Researcher: The target is a DUF4325 domain-containing protein from Budvicia aquatica: MINILLKNFSNTPFGRWSSDGPDNGERFRKEILLPAFKNSDEDILLDLRGISIGIGSSFLEESIGGLIRKEYIAKDEVKKRLVVEADLSFYKNLVDNLINKATPQN

The starting antibody Fv, numbered sequentially along its heavy (HC) and light (LC) chains, is: VH: EVQLVQSGPEVKKPGASIKVSCRASGYTFTNYLITWVRQAPGQGLEWMGWILVKNGNTNSAQKFQGRVTMTTDTSTSTAYMEVRSLRSDDTAVYYCARLPQYFTTSNNEIYWGQGTLVTVSS VL: DIVMTQSPLSLPVTLGQPASISCRSSRGHDNPKLDRLLNWFQQRPGQSPRRLIHNLDKRDSGVPDRFSGSGSRTDFTLKISRVEAEDVGVYYCMQEVHFPPTFGQGTKVEIK

In silico complex, binder last:
């Protein structure tokens, strides 16, 4: 299992793109999440704990939902391999909903 | 060859501080975490925290927050761990270790320093 | 912090015989995939720690196949199928399910 702690990427993850700030969801997806999915077939723990200011739905949708929409990782592969841990069950539910709604972008 | 070479043993009095160094070689220093673990004499291993060299972000166990500072100097490829307000129960061997930011099938190795004995006595 | 309790704390063994070390977590979890976030470390006398097993049952590079890990939820086991003289040392489990990572108190393996 590959263990990814979001706090190692940033104490203040925010937004979707570089126009929103340096620690955005697109960067987290491209630099951290996508390589984890592509370079191994192992399950991936995404650990969201320890972000005191909270995590925006835009960040999570661009980073995780973007795996399906923009990187074309199969939805069933993301559901199977991605395990989320968080301080609040709200974030686990939010991620489940984001994955369910995401569809490949034309 | 990956190597982590730590500073030598030290004896300190209670209330002093200690700064242990960990010089890294044989890899790209900024691509990894440096983790600190200690071991009191005759006792088990205790995880203290780690520093992400690329950006200086740290994560430490709550018991060490407020007394322990982890830093790096990328120009010398050296990590530092400082314990302030030393007590006799801080007597331990302190280890540094190199860890990947995240583990993969191709990047899963841990390399350890030789350890640094810090003795705190009056 | 999660407490990892090892048993036994001292394990005298005869060369060539099997050894088994237990590790129990103070906290369970709902997702069986998280069972894989359990590691085993060895510390030979006078040496730095060495990881033997990562991801529950995967041996690190250069670790002999006589070492195996297993377990689920709160109960984990390291087995040595045939103890060699070089296996003398202290063995630690470590969990990574909950931050911070925590070690068990250690099991000292020694030859009778």
């Amino acid at each position: 299992m590959i263990n990814i702690l979001l706090k190692n990427f940033s104490n203040t993850p925010f937004g979707r793109w570089s126009s929103d700030g340096p620690d955005n969801g697109e960067r987290f997806r491209k630099e951290i999440l996508l390589p984890a999915f592509k370079n191994s077939d192992e399950d991936i723990l995404l650990d969201l704990r320890g972000i005191s200011i909270g995590i925006g739905s835009s960040f999570l949708e661009e980073s995780i939902g973007g795996l399906i929409r923009k990187e074309y990782i199969a939805k069933d592969e993301v559901k199977k391999r991605l395990v989320v841990e968080a301080d609040l069950s709200f974030y686990k539910n939010l991620v489940d909903n984001l994955i369910n709604k995401a569809t490949p972008q034309n | 060859e990956v190597q982590l070479v730590q500073s030598g043993p030290e004896v300190k009095k209670p209330g002093a501080s200690i700064k242990v160094s960990c010089r890294a070689s044989g890899y790209t220093f900024t691509n990894y975490l440096i983790t600190w673990v200690r071991q009191a004499p005759g006792q088990g291993l205790e995880w203290m925290g780690w520093i992400l060299v690329k950006n200086g972000n740290t994560n430490s166990a709550q018991k060490f927050q407020g007394r322990v500072t982890m830093t790096t100097d990328t120009s010398t490829s050296t990590a530092y761990m400082e314990v302030r307000s030393l007590r006799s129960d801080d007597t331990a061997v302190y280890y540094c270790a190199r860890l990947p930011q995240y583990f993969t099938t191709s990047n899963n190795e841990i390399y350890w320093g030789q350890g640094t004995l810090v003795t705190v006595s009056s | 912090d999660i407490v990892m309790t090892q048993s036994p704390l001292s394990l005298p063994v005869t060369l060539g015989q099997p050894a088994s070390i237990s590790c129990r977590s103070s906290r369970g979890h709902d997702n069986p995939k998280l069972d894989r976030l359990l590691n085993w470390f060895q510390q030979r006398p006078g040496q730095s720690p060495r990881r033997l097993i990562h991801n529950l049952d995967k041996r690190d590079s250069g670790v002999p196949d006589r070492f195996s890990g297993s377990g689920s939820r709160t109960d984990f086991t390291l087995k040595i199928s045939r103890v060699e003289a070089e296996d003398v040392g202290v063995y630690y489990c470590m969990q990574e399910v909950h931050f911070p990572p925590t070690f068990g108190q250690g099991t000292k393996v020694e030859i009778k």

Modeller: Nothing here is measured in a lab; the structures and the effect of each change all come from computer predictions.

Researcher: What does LC p.Leu34Phe + LC p.Val97Ile + LC p.Phe99Trp do?

Modeller: Predicted affinity falls, so the starting design remains the template. In it, Leu34 in CDR-L1 rests against target Leu45 and Glu85. In CDR-L3, the Val97 backbone hydrogen-bonds to target Arg49, which Phe99 only grazes. The new design has no reliable pose. All three side chains grow, so crowding is plausible, but none can be singled out.

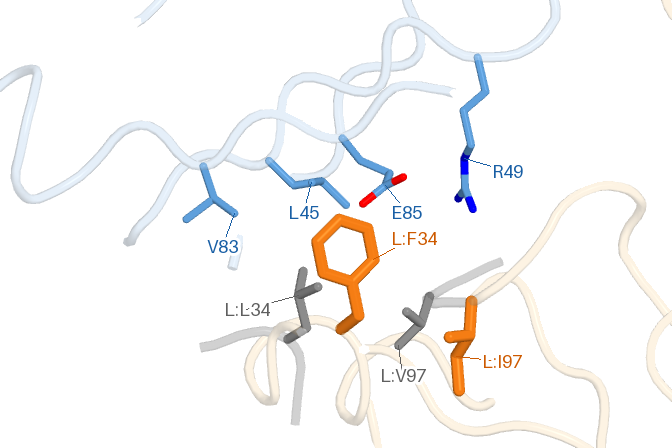
LC p.Leu34Phe and LC p.Val97Ile near target Leu45, Arg49, Val83 and Glu85, with old side chains gray, new ones orange and target residues blue. Throughout, dashed lines are the polar contacts of just the one model drawn; the description keeps to bonds found in a majority of the models.

Researcher: And HC p.Thr58Ile, in CDR-H2?

Modeller: Predicted affinity rises, and this becomes the template. Thr58 has no consistent target contact and Ile58 only brushes target Lys7, so the contacts hardly explain the gain.

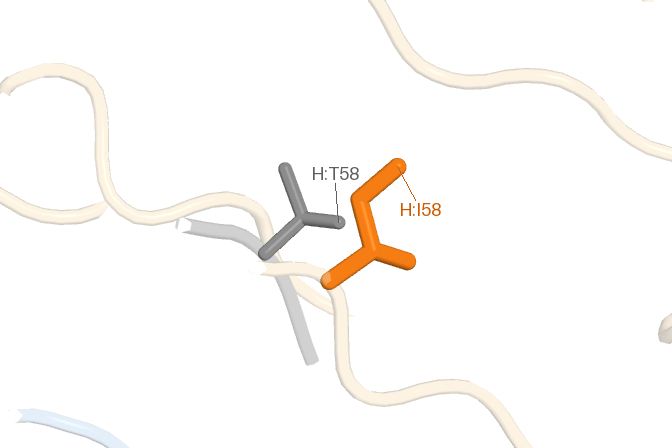
HC p.Thr58Ile, with no target residue close enough to draw.

Researcher: What about its neighbour, HC p.Asn59Ile?

Modeller: That scores below the template. Asn59 lies against target Lys7 and hydrogen-bonds to it, whereas the isoleucine design cannot be placed with confidence. An amide probably suits this polar spot better than a hydrocarbon side chain.

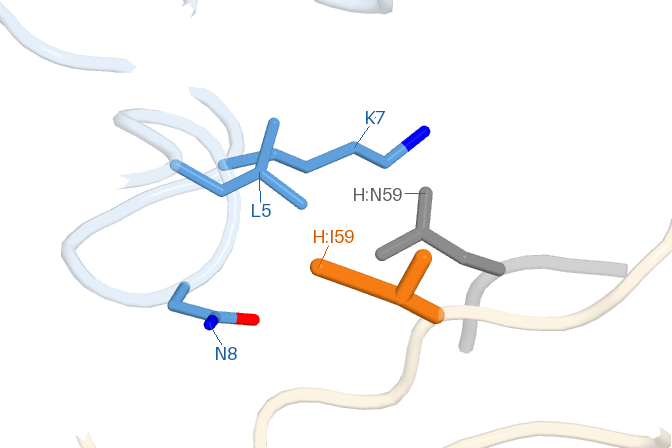
HC p.Asn59Ile beside target Leu5, Lys7 and Asn8.

Researcher: How does HC p.Asn57Tyr fare in the same loop?

Modeller: It is predicted to bind more weakly. Asn57 hydrogen-bonds to target Asn11 and the backbone of target Lys7. With tyrosine the pose is uncertain; a long aromatic side chain probably cannot reproduce the amide's short-range bonds.

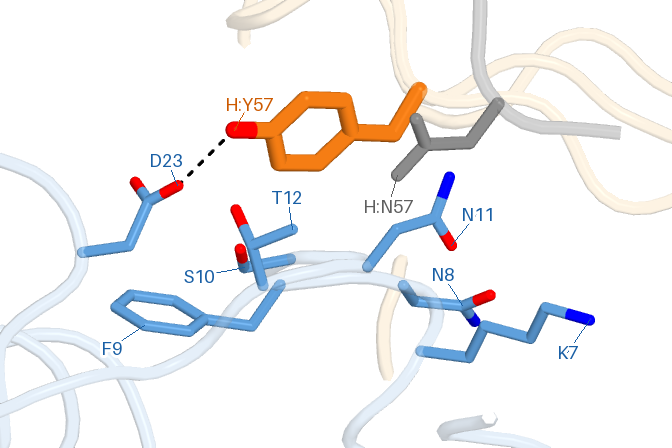
HC p.Asn57Tyr with the target stretch from Lys7 to Thr12, and Asp23.

Researcher: What happens with HC p.Leu52Gly, also in CDR-H2?

Modeller: Predicted affinity increases, and the substitution is carried forward. Leu52 leans on target Asn8, while glycine makes no lasting contact. Elsewhere, HC Phe103 in CDR-H3 now meets target Ile2. Leucine may be too bulky here, with its removal letting the binder settle differently.

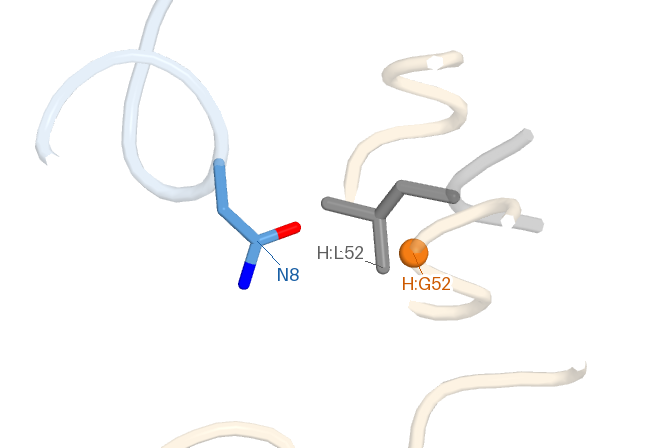
HC p.Leu52Gly next to target Asn8.

Researcher: And LC p.Glu96Thr, in CDR-L3?

Modeller: Predicted affinity is lower, so Glu96 stays. Either residue only skims target Asn3, but HC Phe103 loses its contact with target Ile2. The effect may be indirect, since the local contacts do not account for it.

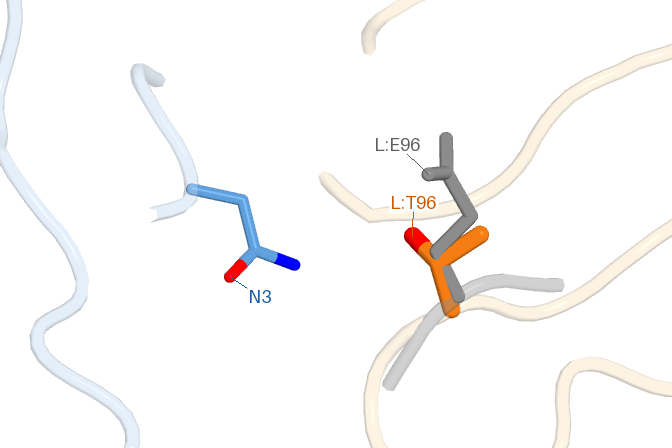
LC p.Glu96Thr near target Asn3.

Researcher: What does HC p.Thr105Pro do in CDR-H3?

Modeller: It scores above the template and replaces it. Thr105 has no stable contact, whereas proline sits against target loop residues Ser40 and Glu42. HC Tyr102 gains packing on target Ile2 and Ile4, plus a hydrogen bond to the target Ile32 backbone. In exchange, HC Phe103 leaves target Ile2, and LC Lys33 loses its packing on target Asp43 and its bond to the target Lys80 backbone. Proline restricts the backbone and may hold CDR-H3 in a useful shape.

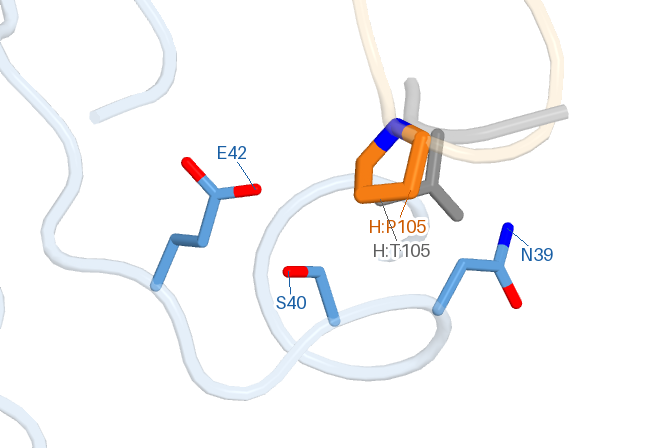
HC p.Thr105Pro with target Asn39, Ser40 and Glu42.

Researcher: How about HC p.Ile58Val + HC p.Tyr102Pro?

Modeller: Predicted affinity falls sharply. In the template, Ile58 merely grazes target Asn11, while Tyr102 covers target Ile2, Ile4, Ile32 and Ala36 and bonds to the Ile32 backbone. No dependable pose emerges for the pair. Losing the ring from that hydrophobic patch is the likelier cause, though the substitutions are not separated.

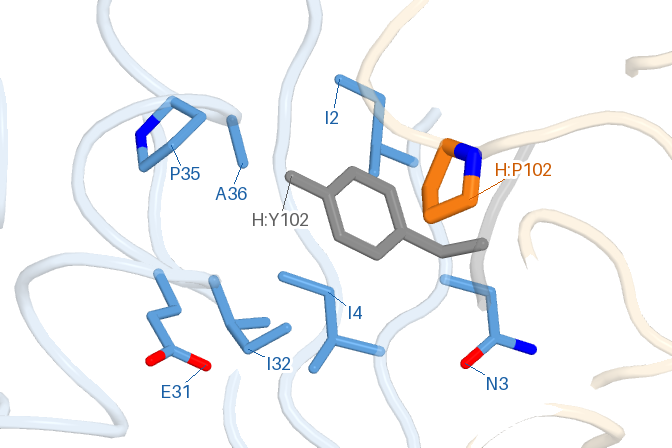
HC p.Tyr102Pro among target Ile2, Ile4, Ile32 and Ala36.

Researcher: And HC p.Asn57Tyr + HC p.Gln101Tyr + LC p.Leu34Arg?

Modeller: This design scores far below the template, and its placement is unresolved. Besides Asn57's bonds to target Lys7 and Asn11, it replaces Gln101 in CDR-H3, which lies on target Asn8 and bonds to its backbone. It also puts a charge where Leu34 meets target Leu45 and Glu85. Tyr57 is unfavourable alone, but the share of the other two is unknown.

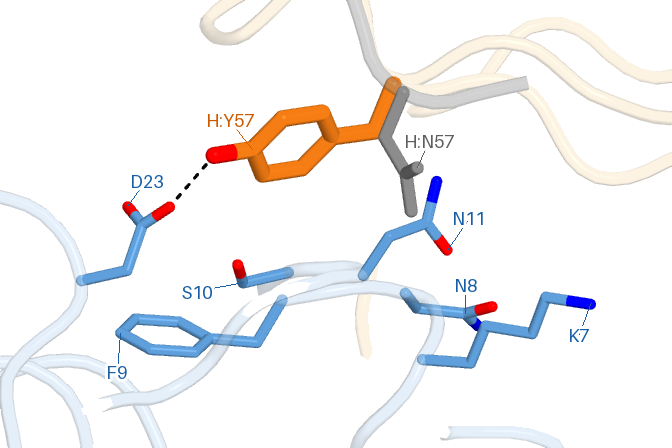
HC p.Asn57Tyr near target Lys7, Asn8, Ser10 and Asn11.

Researcher: What about HC p.Pro105Leu?

Modeller: Predicted affinity decreases, so proline stays. Leucine contacts target Met1 and Ile2 instead of Ser40 and Glu42. HC Phe103 picks up target Ile2 and Ala36, while HC Tyr102 loses both, along with its bond to the target Ile32 backbone. With threonine and leucine both behind proline, loop shape seems to matter more than hydrophobicity here.

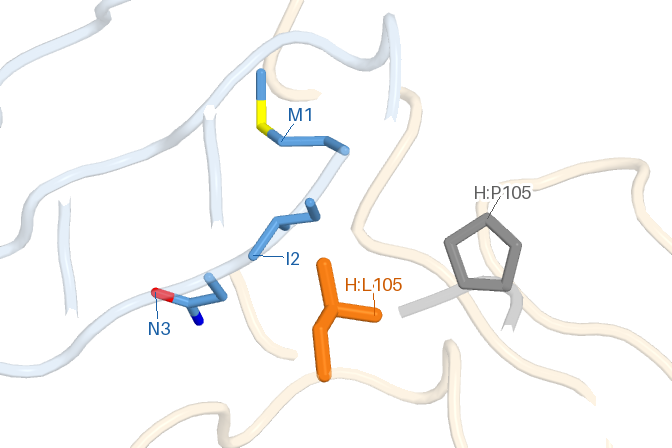
HC p.Pro105Leu by target Met1, Ile2 and Asn3, with the old binder laid onto the new pose.

Researcher: How does HC p.Gln101Val + HC p.Tyr102Phe + LC p.Lys58Arg compare?

Modeller: Predicted affinity is much lower. Val101 hardly reaches target Asn8 and lacks glutamine's hydrogen bond. Phe102 keeps target Ile2, Ile4 and Ile32, but loses Ala36 and the backbone bond. Arg58 in CDR-L2 preserves the salt bridge to target Glu42. LC Lys33 recovers its lost contacts, yet HC Trp50, LC Leu37 and LC Phe99 stop packing against target Asn8, Asn3 and Lys7, respectively. A looser hold on Asn8 may contribute, but no substitution is isolated.

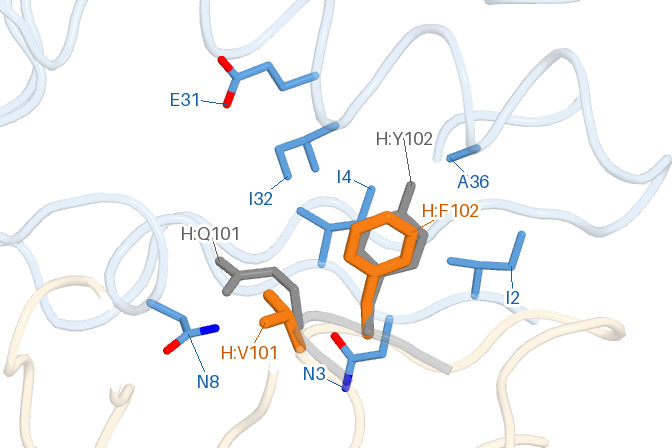
HC p.Gln101Val and HC p.Tyr102Phe with target Ile2, Ile4, Asn8, Ile32 and Ala36.

Researcher: And LC p.Leu37Val, in CDR-L1?

Modeller: It is predicted to bind far more weakly, with no trustworthy pose. Leu37 nestles against target Met1, Asn3 and Leu45. Valine is also hydrophobic, but it is shorter and branches nearer the backbone, so it probably cannot fill that space.

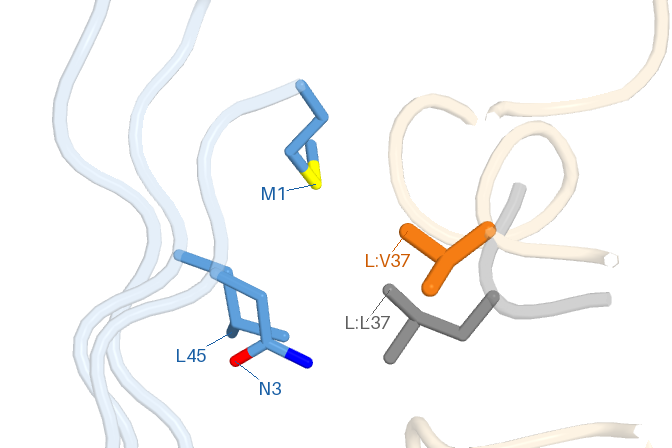
LC p.Leu37Val with target Met1, Asn3 and Leu45.

Researcher: What comes of HC p.Gly52Val + LC p.His29Asn?

Modeller: Predicted affinity is higher, and both enter the template. Val52 restores the contact with target Asn8 that glycine lacks, perhaps without leucine's excess bulk. Neither residue at 29 in CDR-L1 holds onto the target. LC Lys33 regains its packing on target Asp43 and its bond to the Lys80 backbone, while LC Arg36 and LC Phe99 leave target Met1 and Lys7, respectively. Valine has the more visible role, but the gain belongs to the pair.

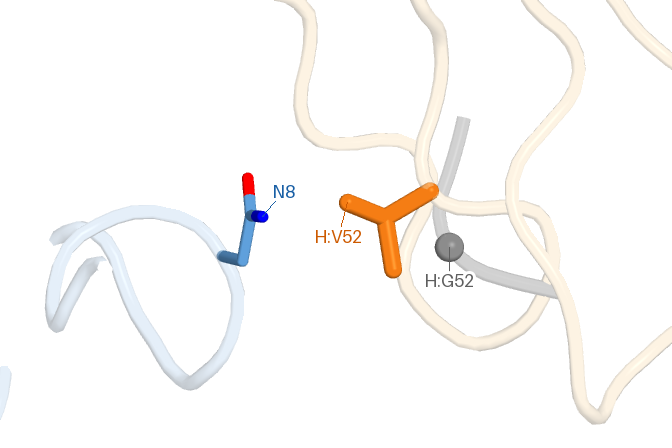
HC p.Gly52Val beside target Asn8.

Researcher: What about HC p.Tyr102Phe + HC p.Phe103Trp + LC p.Pro101Arg?

Modeller: This design is predicted to bind more tightly and becomes the template. Phe102 gives up target Ile2 and the Ile32 backbone bond, keeps Ile4 and Ile32, and reaches Asn8 and Phe9. Trp103 covers target Met1 and Ile2, where phenylalanine only brushed Ile2. Arg101 in CDR-L3 just reaches target Asn3, which proline does not.

Elsewhere, HC Gln101 adds a backbone hydrogen bond to target Asn8, HC Pro105 meets target Ile2, and LC Asn31 meets target Val83. HC Trp50's packing and HC Asn59's bond to target Asn8 go, as does LC Leu37's packing on target Asn3. The two rings may share the hydrophobic surface better, but Phe102 also appears in a much lower-scoring design, so its own value is unclear.

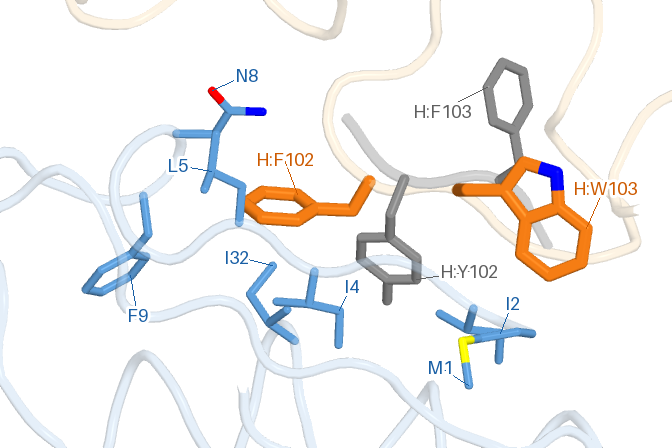
HC p.Tyr102Phe and HC p.Phe103Trp against target Met1, Ile2, Ile4, Asn8, Phe9 and Ile32.

Researcher: And HC p.Asn57Phe?

Modeller: Predicted affinity falls. The ring lies against target Ser10 and Asn11, but the hydrogen bonds to Asn11 and the Lys7 backbone are gone. As with tyrosine, aromatic bulk seems a poor exchange for the amide.

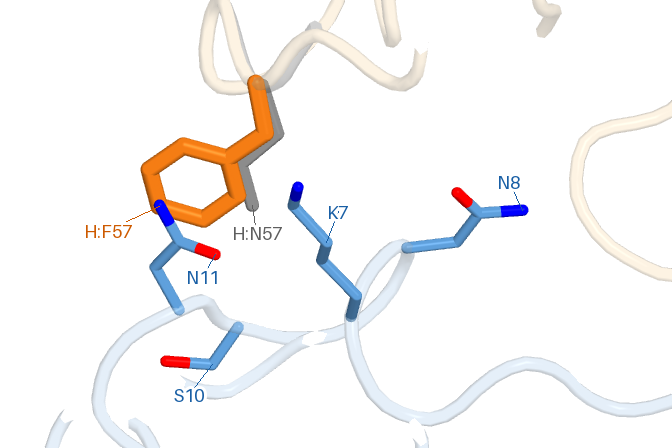
HC p.Asn57Phe with target Lys7, Asn8, Ser10 and Asn11.

Researcher: Which design is best overall?

Modeller: The one carrying HC p.Leu52Val + HC p.Thr58Ile + HC p.Tyr102Phe + HC p.Phe103Trp + HC p.Thr105Pro + LC p.His29Asn + LC p.Pro101Arg. It scores far above the start, and its interface is modelled with confidence.

Its sequence is: VH: EVQLVQSGPEVKKPGASIKVSCRASGYTFTNYLITWVRQAPGQGLEWMGWIVVKNGNINSAQKFQGRVTMTTDTSTSTAYMEVRSLRSDDTAVYYCARLPQFWTPSNNEIYWGQGTLVTVSS VL: DIVMTQSPLSLPVTLGQPASISCRSSRGNDNPKLDRLLNWFQQRPGQSPRRLIHNLDKRDSGVPDRFSGSGSRTDFTLKISRVEAEDVGVYYCMQEVHFPRTFGQGTKVEIK

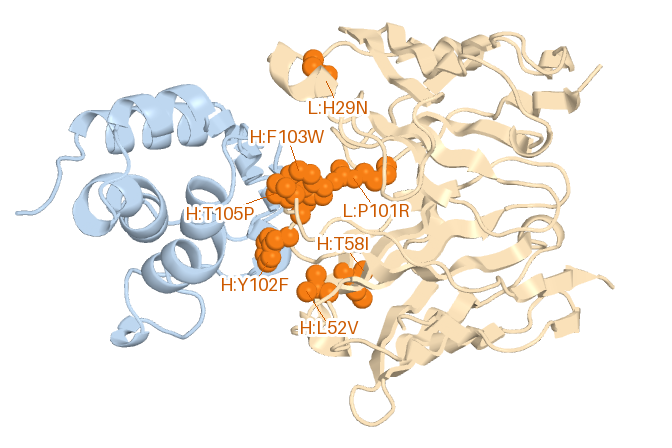
The whole final complex, with the target pale blue, the binder pale orange and side chains that differ from the start as orange spheres.

Researcher: So what does this target want from a binder?

Modeller: The predictions favour hydrogen-bonding side chains around target Lys7 to Asn11, supplied by HC Trp50, Asn55, Asn57 and Gln101, with Asn59 retained and a compact residue at HC 52. They favour aromatic rings at HC 102 and 103 over target Met1, Ile2, Ile4, Phe9 and Ile32, with proline at HC 105.

LC Leu34 and Leu37 provide aliphatic packing around target Met1 and Leu45. LC Lys33 and Lys58 pair positive charges with target Asp43 and Glu42, while LC His98 and the Val97 backbone bond to target Arg49.

The predictions argue against aromatics at HC 57, isoleucine at HC 59, threonine at LC 96 and shortening LC Leu37. Removing the ring at HC 102, replacing HC Gln101 or changing LC Leu34 also looks risky, though the evidence there comes only from combined substitutions.